The target is a bacterial HTH MarR-type domain-containing protein: MSPSSVKPSTARNQVNVIDLKKLDPLDDALALMYFGWRGMTRAADEYLATVGLSRVHHRILYAVLRGDGITMSDLLAILQISKQALHRPMKQLLDEGYVAVKRDPARHRFKILELTPAGRTVERIASGHERKIMARAFKKAGAGSQAAWSAVMAEAARD

The starting binder is a nanobody (VHH), numbered sequentially along its chain: QVQLQESGGGLVQAGGSLRLSCAAAGRTSSLVEIGWFRQAPGKEREFVGTMRWSTGRTYYADSVKGRFIISRDNAKNTVYLQMNSLKPEDTAVYYCAASLWLFRTSPLVIYWGQGTQVTVSS

This is the structural model for those sequences.
């Protein structure tokens, strides 16, 4: 546990660089969560904008593609957003032909979501951009980094 | 938080049956699947089976297909593992597990119960 390096910068202007309240050593981890997410999603978001979609749409497409018969209730649980917040982006995805609703063939009273071919294409391109960034990051960070990162992220995801 | 509590473990003869229960409590609104893992002595924890909370759809490891059945109480928040045709190889600590996603591996499991011992004698 090494404290962040506190160097006496020049005595001139020391007040300009010193926060009167010392930062917690974990503040870098908090900031890296935000900036890492931004870096991972930037190219995907640029692509999504070319088809009139945004971050929230990709979250929906991602969950539906990988969900193997996901219901609206499942989607709300995964996204942790209100039914009202889901309404407009889902309506757009349905109207523009990226998502379809069908009856679950095994449980006919349930409606499930699936991606159309156009939806699958958009999702795979967007995720492709994100996977590329993450693969490069893990490779640069070295062996074992992905396992350690996964353990940390899983612990942080607990309620 | 979500708390998971297993019960129903015990000693049973080969060929016999046993039913485990898993009660889920706390903030369960974010859960997508709930299911079972097991860990035999000296082995890694392995997937047994899971149930999609919204539809009841189940998925099982090959080693238990046809012998184990996951079901739930109509009142919600309790899941069962009915284990039939038990073999000595089924001896393990059984864990209830819950996930915010569709799990088939341990890294996606977010909540674990404390475990209940099942011992199958020959």
């Amino acid at each position: 546990m090494s404290p962040s390096s506190v160097k006496p910068s020049t005595a001139r202007n020391q007040v300009n660089v010193i926060d009167l309240k010392k930062l917690d050593p974990l503040d870098d981890a908090l900031a890296l969560m935000y900036f890492g997410w931004r870096g991972m999603t930037r190219a995907a978001d640029e692509y999504l904008a070319t088809v009139g979609l945004s971050r929230v749409h990709h979250r929906i497409l991602y969950a539906v593609l990988r969900g193997d018969g996901i219901t609206m209730s499942d989607l709300l649980a995964i996204l942790q957003i209100s039914k009202q917040a889901l309404h407009r982006p889902m309506k757009q995805l349905l109207d523009e032909g990226y998502v379809a609703v069908k009856r679950d063939p095994a449980r006919h009273r349930f409606k499930i979501l699936e991606l159309t071919p156009a939806g699958r294409t958009v999702e795979r391109i967007a995720s492709g951009h994100e996977r590329k960034i993450m693969a490069r990051a893990f490779k640069k960070a070295g062996a074992g980094s992905q396992a350690a990162w996964s353990a940390v992220m899983a612990e942080a995801a607990r309620d | 938080q979500v708390q998971l509590q297993e019960s129903g473990g015990g000693l049973v003869q080969a060929g016999g049956s046993l039913r485990l229960s898993c009660a889920a409590a706390g903030r369960t609104s974010s859960l997508v699947e709930i299911g079972w893992f097991r860990q035999a002595p000296g082995k890694e924890r392995e997937f047994v089976g899971t149930m999609r909370w919204s539809t009841g759809r189940t998925y099982y490891a090959d080693s238990v297909k046809g012998r184990f059945i996951i079901s739930r109480d109509n009142a919600k928040n309790t899941v069962y593992l009915q284990m039939n045709s038990l073999k000595p190889e089924d001896t393990a600590v059984y864990y209830c597990a819950a996930s915010l996603w569709l799990f088939r591996t341990s890294p996606l499991v977010i909540y674990w119960g404390q475990g209940t011992q099942v011992t199958v004698s020959s």

The site combines helical target residues, including A63, R66, G67, D74 and I78, with loop residues such as D68, R107, F110, R158 and D159. At the start, the binder's CDR2 makes mostly polar contacts around target D68, D74 and R107. Its CDR3 rests against target A63, R66, G67 and I78 and reaches the target's C-terminal end.

Nothing here comes from a binding experiment: all structures and effects are predicted. Each step changes the baseline, the best binder so far, and changes carry forward only where stated.

Q: What does R52Q, in CDR2, do to the starting binder?

A: Predicted binding is essentially unchanged. Arginine forms a salt bridge with target D74 and a hydrogen bond to the G67 backbone. Glutamine hydrogen-bonds to D74 and the G69 backbone instead, so a neutral polar group can apparently stand in for the charge here. The baseline keeps R52.

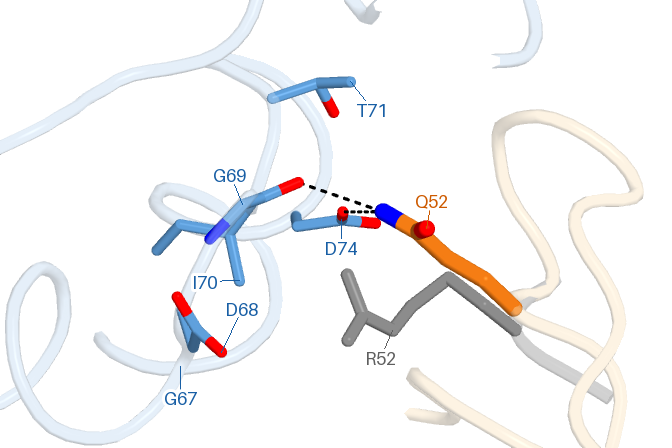
R52Q near target G67, G69 and D74, with the old side chain gray, the new one orange and target residues blue. Throughout, dashed lines are the polar contacts of just the one model drawn; the text counts only contacts that most of the models share.

Q: How does T55I+P107L, in CDR2 and CDR3 respectively, fare?

A: It is a better predicted binder and becomes the baseline. Isoleucine keeps threonine's backbone hydrogen bond to target R107 and its contact with F110, a ring that plausibly prefers a nonpolar neighbor. Binder P107 only grazes target A154, while leucine also brushes S150 and R158. Binder V109 replaces I110 in hydrogen-bonding to target R158, and R52 loses its salt bridge. Neither change can be credited alone.

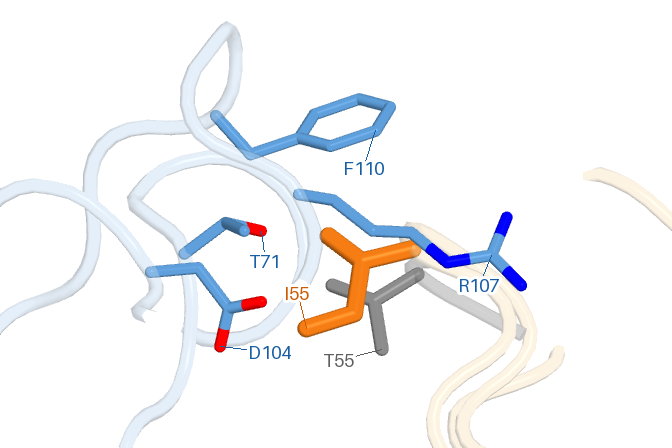
T55I beside target T71, R107 and F110.

Q: What follows from R52M+I55M in CDR2, together with V109Y in CDR3?

A: The modelled interaction gets weaker. The binder shifts position, and M55 spreads over target T71, S73, D74 and F110. However, M52 trades hydrogen bonds to the target's G67 and G69 backbone for packing against D74 and I78, and Y109 loses valine's bond to R158. The lost polar contacts may outweigh the wider packing.

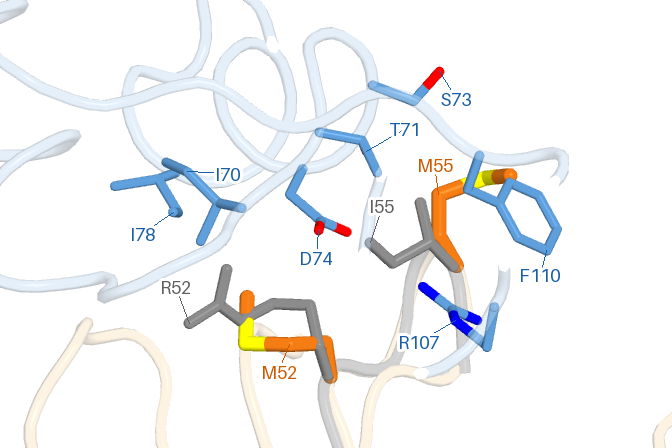
I55M and R52M near target D74, I78 and F110, with the old binder laid onto the new pose.

Q: Suppose CDR2 receives S54N+G56E+Y59F. What is the effect?

A: The predicted effect is negative. N54 hydrogen-bonds to target D74 as serine does, E56 gains a backbone bond to R107, and F59 stays at the fringe of D68. Binder R27 and R52 gain salt bridges, while V109 loses its bond to target R158. These contacts give no clear reason for the decline.

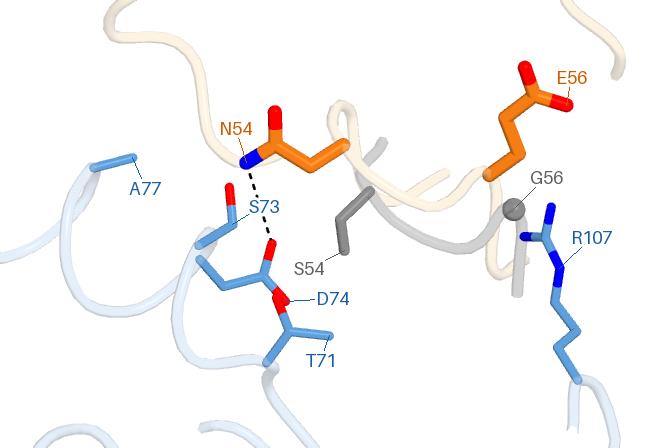
S54N and G56E near target D74 and R107.

Q: And S54N by itself?

A: Predicted binding is reduced. The hydrogen bond to target D74 persists, and the backbone bond to R158 merely passes from binder V109 to I110. Serine's smaller size may fit better beside D74, and this change could account for some of the previous step's loss.

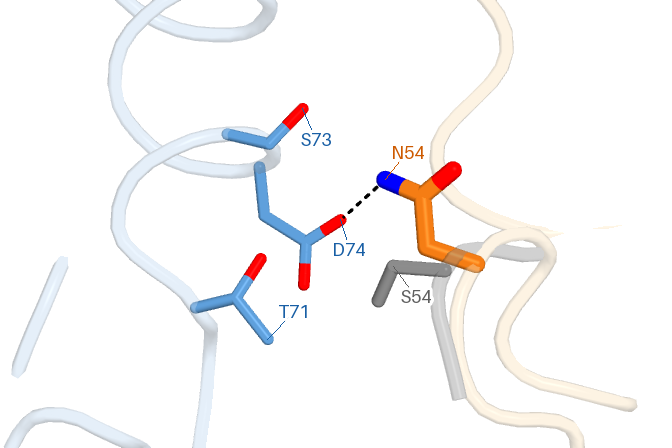
S54N beside target T71, S73 and D74.

Q: What happens with R57H, also in CDR2?

A: This is expected to be a weaker binder. In the baseline, arginine bonds to the target's D68 backbone and pairs with D104. Histidine hydrogen-bonds to D104 and leans against target R107 but leaves D68, and binder R52 loses both bonds to the target backbone. Shorter and mostly uncharged, histidine seems less suited to this acidic patch.

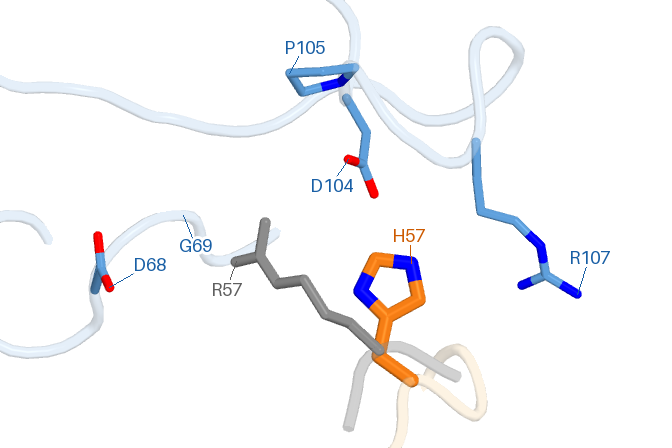
R57H among target D68, D104 and R107.

Q: How does S30P+V32A+I55T, spanning CDR1 and CDR2, compare?

A: It is a much poorer predicted binder, with no reliable placement on the target. In the baseline, S30 and V32 lie lightly against the target helix around A77, and I55 meets F110. Proline restricts the backbone and the other changes remove nonpolar surface, so any could contribute. Threonine at 55 does allow the starting binder to dock, which casts some suspicion on CDR1.

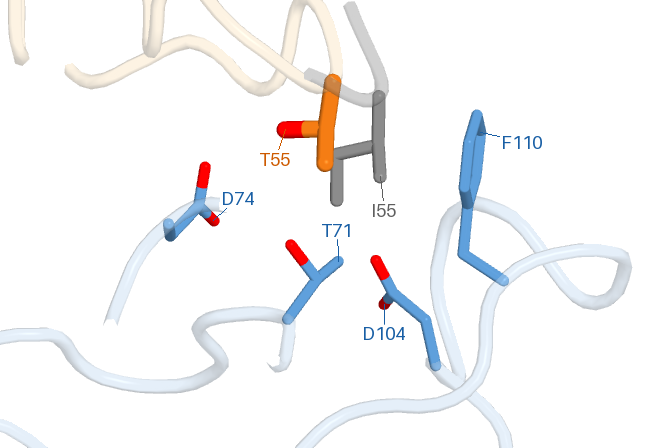
I55T near target T71, D74 and F110.

Q: What is the result of V109K, in CDR3?

A: The modelled interaction weakens. Valine's backbone hydrogen-bonds to target R158, whereas lysine finds no lasting partner, and binder W101 loses touch with target A63. New salt bridges from binder R52 and R104 to target D74 and D68 do not compensate. Since the lost bond uses the backbone, the side chain may matter through how it positions the loop.

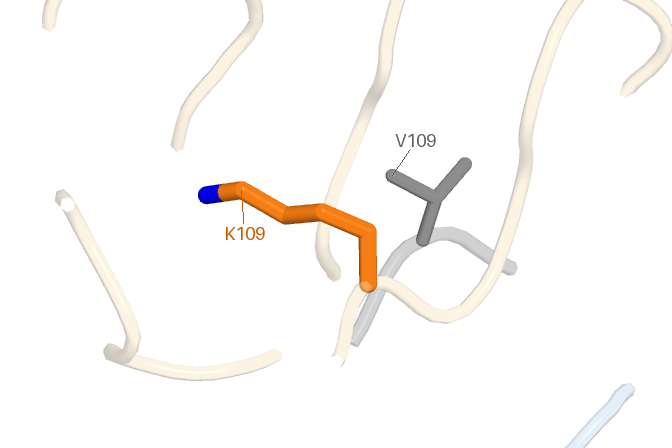
V109K, with no target residue near enough to be drawn.

Q: What about R52Y in CDR2 with Y111E in CDR3?

A: Predicted binding is sharply reduced, and the complex cannot be modelled with confidence. A bulky ring replaces the arginine that bonds to the target's G67 and G69 backbone, and an acid replaces the tyrosine near target D159. Crowding and charge repulsion are both plausible, but this step cannot separate them.

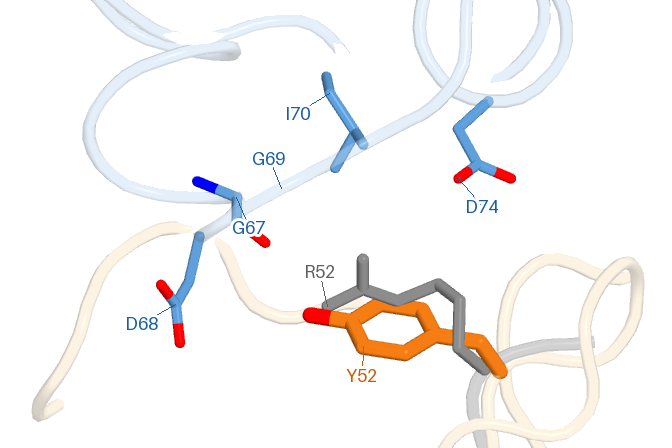
R52Y near target G67, G69 and D74, with the variant laid onto the earlier design's pose.

Q: Where does V32W, in CDR1, leave the binder?

A: It is a poorer predicted binder. Valine only skims target D74, A77 and I78, while tryptophan presses against G67, I70, D74 and I78. Meanwhile binder L102 loses target G67, and V109 loses its bond to R158. The large ring may gain its contacts by displacing CDR3.

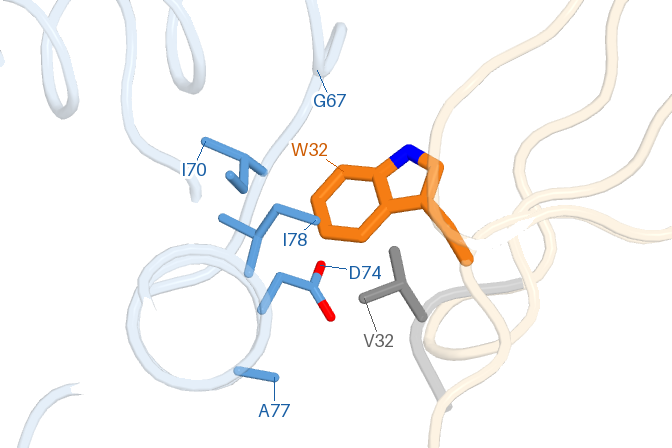
V32W among target G67, I70, D74 and I78.

Q: How does V32I+L100V, in CDR1 and CDR3, turn out?

A: The predicted effect is strongly negative, leaving no dependable binding arrangement. Both original residues sit at the edge of target I78 and make only light contact, which does not explain so large a loss. Adding bulk at 32 or branching near the backbone at 100 might disturb the loops.

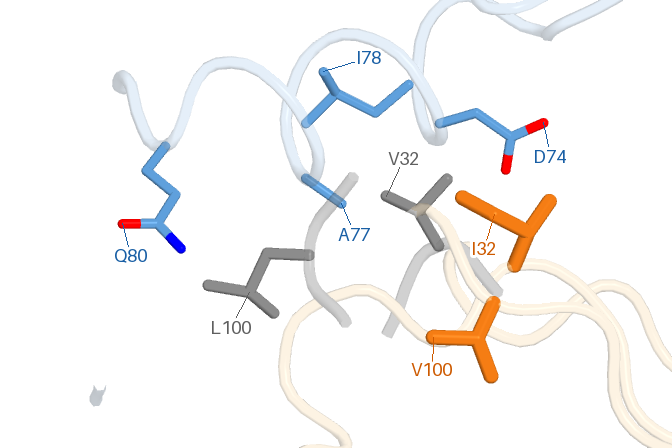
V32I and L100V near target D74, A77 and I78.

Q: What does R52Q+I55K do in CDR2?

A: The modelled interaction gets far weaker, and the binder's position becomes uncertain. Lysine puts a positive charge where isoleucine meets target F110 and R107, an unpromising setting for it. R52Q is harmless in the starting binder, which points toward I55K, though the baseline now differs and R52's bonds to the target backbone may matter more.

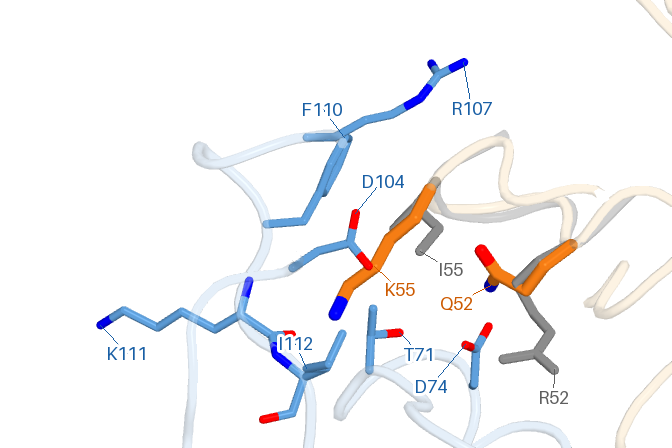
I55K and R52Q near target D74, R107 and F110, with the variant laid onto the earlier design's pose.

Q: Staying in CDR2, what comes of I55V+G56S?

A: A weaker binder is expected. Valine still touches target F110 but lacks isoleucine's backbone bond to R107, which S56, like glycine, only brushes. Binder R52 also loses its bond to target G69, and V109 its bond to R158. The pair may seat the loop less well.

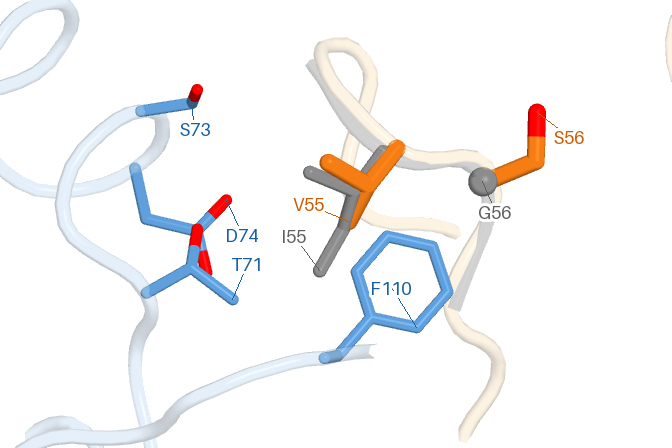
I55V and G56S near target T71 and F110, with the old binder laid onto the new pose.

Q: What is the effect of L102F, in CDR3?

A: Predicted binding is improved, and F102 enters the baseline. Leucine rests on target G67 alone, while phenylalanine covers R66, G67, I70 and I78. Binder I110 also gains a backbone bond to target R158. The ring probably fills the shallow space over glycine and reaches the two nonpolar isoleucines.

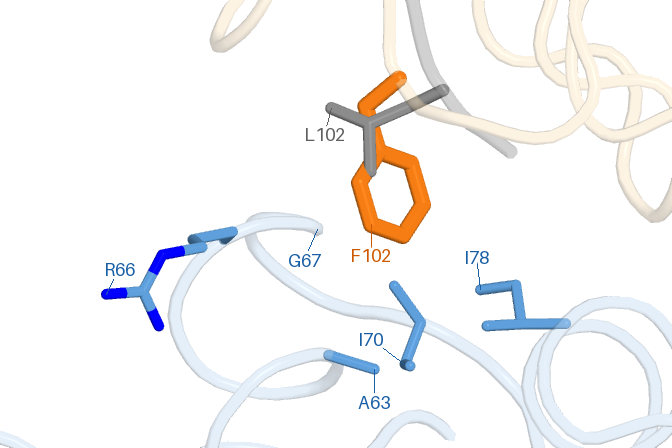
L102F against target R66, G67, I70 and I78.

Q: How does G56T in CDR2 with T105P in CDR3 perform?

A: Predicted binding stays about the same, so the baseline stands. T56 remains at the margin of target R107, and proline loosens binder position 105's contact with target R66. Binder S54 and I55 pick up target T71, and R27 pairs with D159, so gains and losses may cancel.

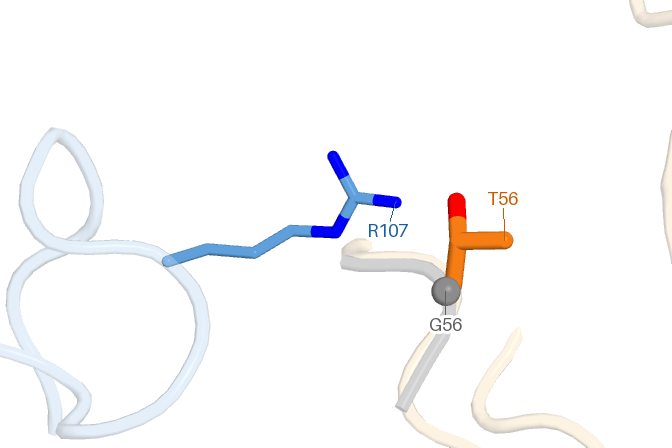
G56T beside target R107.

Q: What happens with S30R in CDR1 plus L100N+F102L in CDR3?

A: The modelled interaction gets stronger, and all three changes carry forward. R30, like serine, just reaches target A77 and Q80. N100 lies lightly by A77, I78 and Q80, and L102 returns to touching only G67. Elsewhere, binder R57 moves its salt bridge from target D104 to D68, W101 adds G67, and Q1 meets D159. Because this reverses a favorable change, S30R or L100N probably supplies the gain, perhaps indirectly, but neither is tested alone.

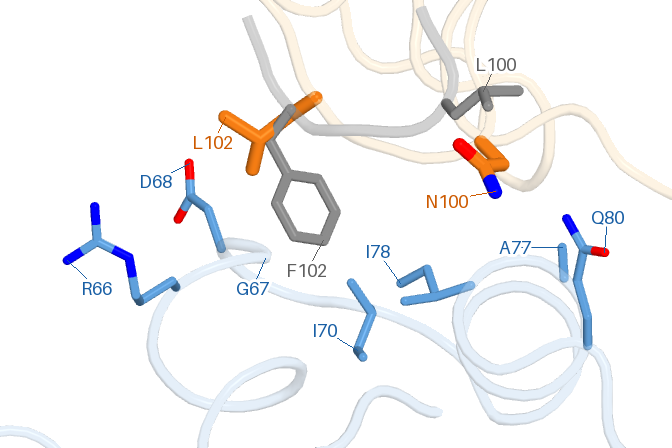
F102L and L100N near target G67, A77, I78 and Q80.

Q: What does R57Y in CDR2 with Y111F in CDR3 give?

A: It gives a poorer predicted binder. Tyrosine gives up arginine's salt bridge, backbone bond and packing at target D68, engaging D104 instead. F111 keeps the contact with target D159, and binder R30 gains a salt bridge there. As with histidine at 57, leaving D68 is the likelier cost, although Y111F may contribute.

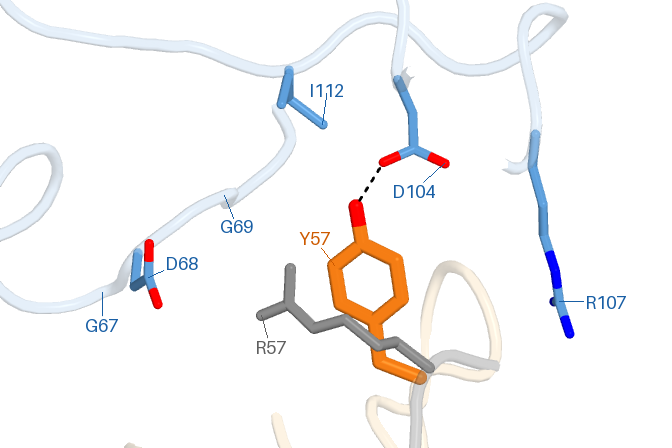
R57Y near target D68, D104 and R107.

Q: What does G56D do in CDR2?

A: The predicted effect is large and negative. Aspartate forms a salt bridge with target R107, but the backbone bonds to R107 from binder positions 55 and 56 both disappear. Binder R57 also swaps its salt bridge from target D68 to D104, and Q1 leaves D159. The new charge pair seems to come at the expense of the loop's fit. Since threonine is tolerated here alongside T105P, merely having a side chain is unlikely to be the whole problem.

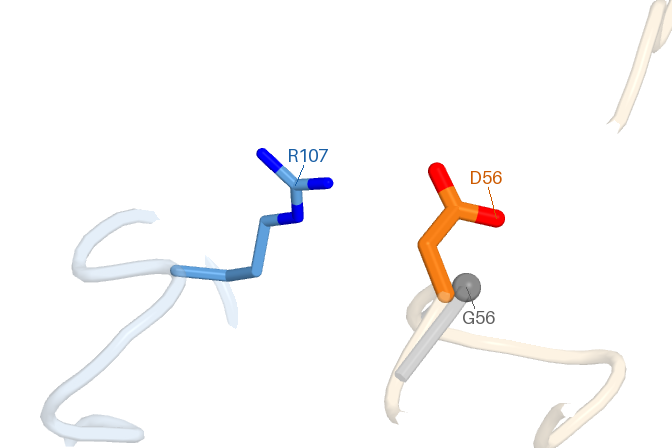
G56D beside target R107.

The best design overall carries S30R+T55I+L100N+P107L. It is expected to be a much stronger binder than the starting one, and its interface is modelled with confidence: QVQLQESGGGLVQAGGSLRLSCAAAGRTSRLVEIGWFRQAPGKEREFVGTMRWSIGRTYYADSVKGRFIISRDNAKNTVYLQMNSLKPEDTAVYYCAASNWLFRTSLLVIYWGQGTQVTVSS

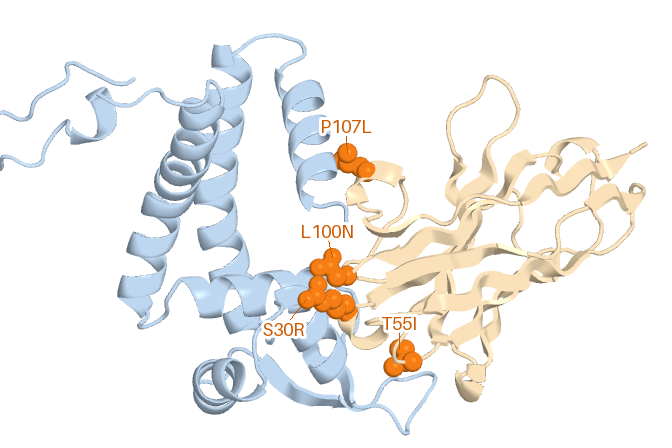
The final complex, with the target pale blue, the binder pale orange and side chains that differ from the start as orange spheres.

For this target, the predictions favor a CDR2 that combines polar side chains with backbone hydrogen bonds. Binder R52 serves target G67, G69 and D74, though glutamine suffices in the starting binder. A small serine at 54 meets target D74, and arginine at 57 engages D68. Nonpolar I55 lies against target F110 and, with G56, bonds through its backbone to R107.

The other loops are favored to supply mostly nonpolar contacts. Binder W101 covers target A63, R66, G67 and I78, with leucine or phenylalanine beside it at 102 and a compact valine at 32. Binder L107 rests against target S150 and A154, while V109, I110 and Y111 hold R158 and D159. R30 and N100 belong to the best combination, but their separate worth is unknown.

The predictions argue against asparagine at binder position 54, aspartate at 56, tryptophan at 32, lysine at 109 and histidine at 57. Less certainly, because they come with other changes, they also disfavor tyrosine at 57, methionine or tyrosine at 52, and lysine at 55. An added salt bridge or broader packing repeatedly fails to improve predicted binding when existing backbone hydrogen bonds are lost.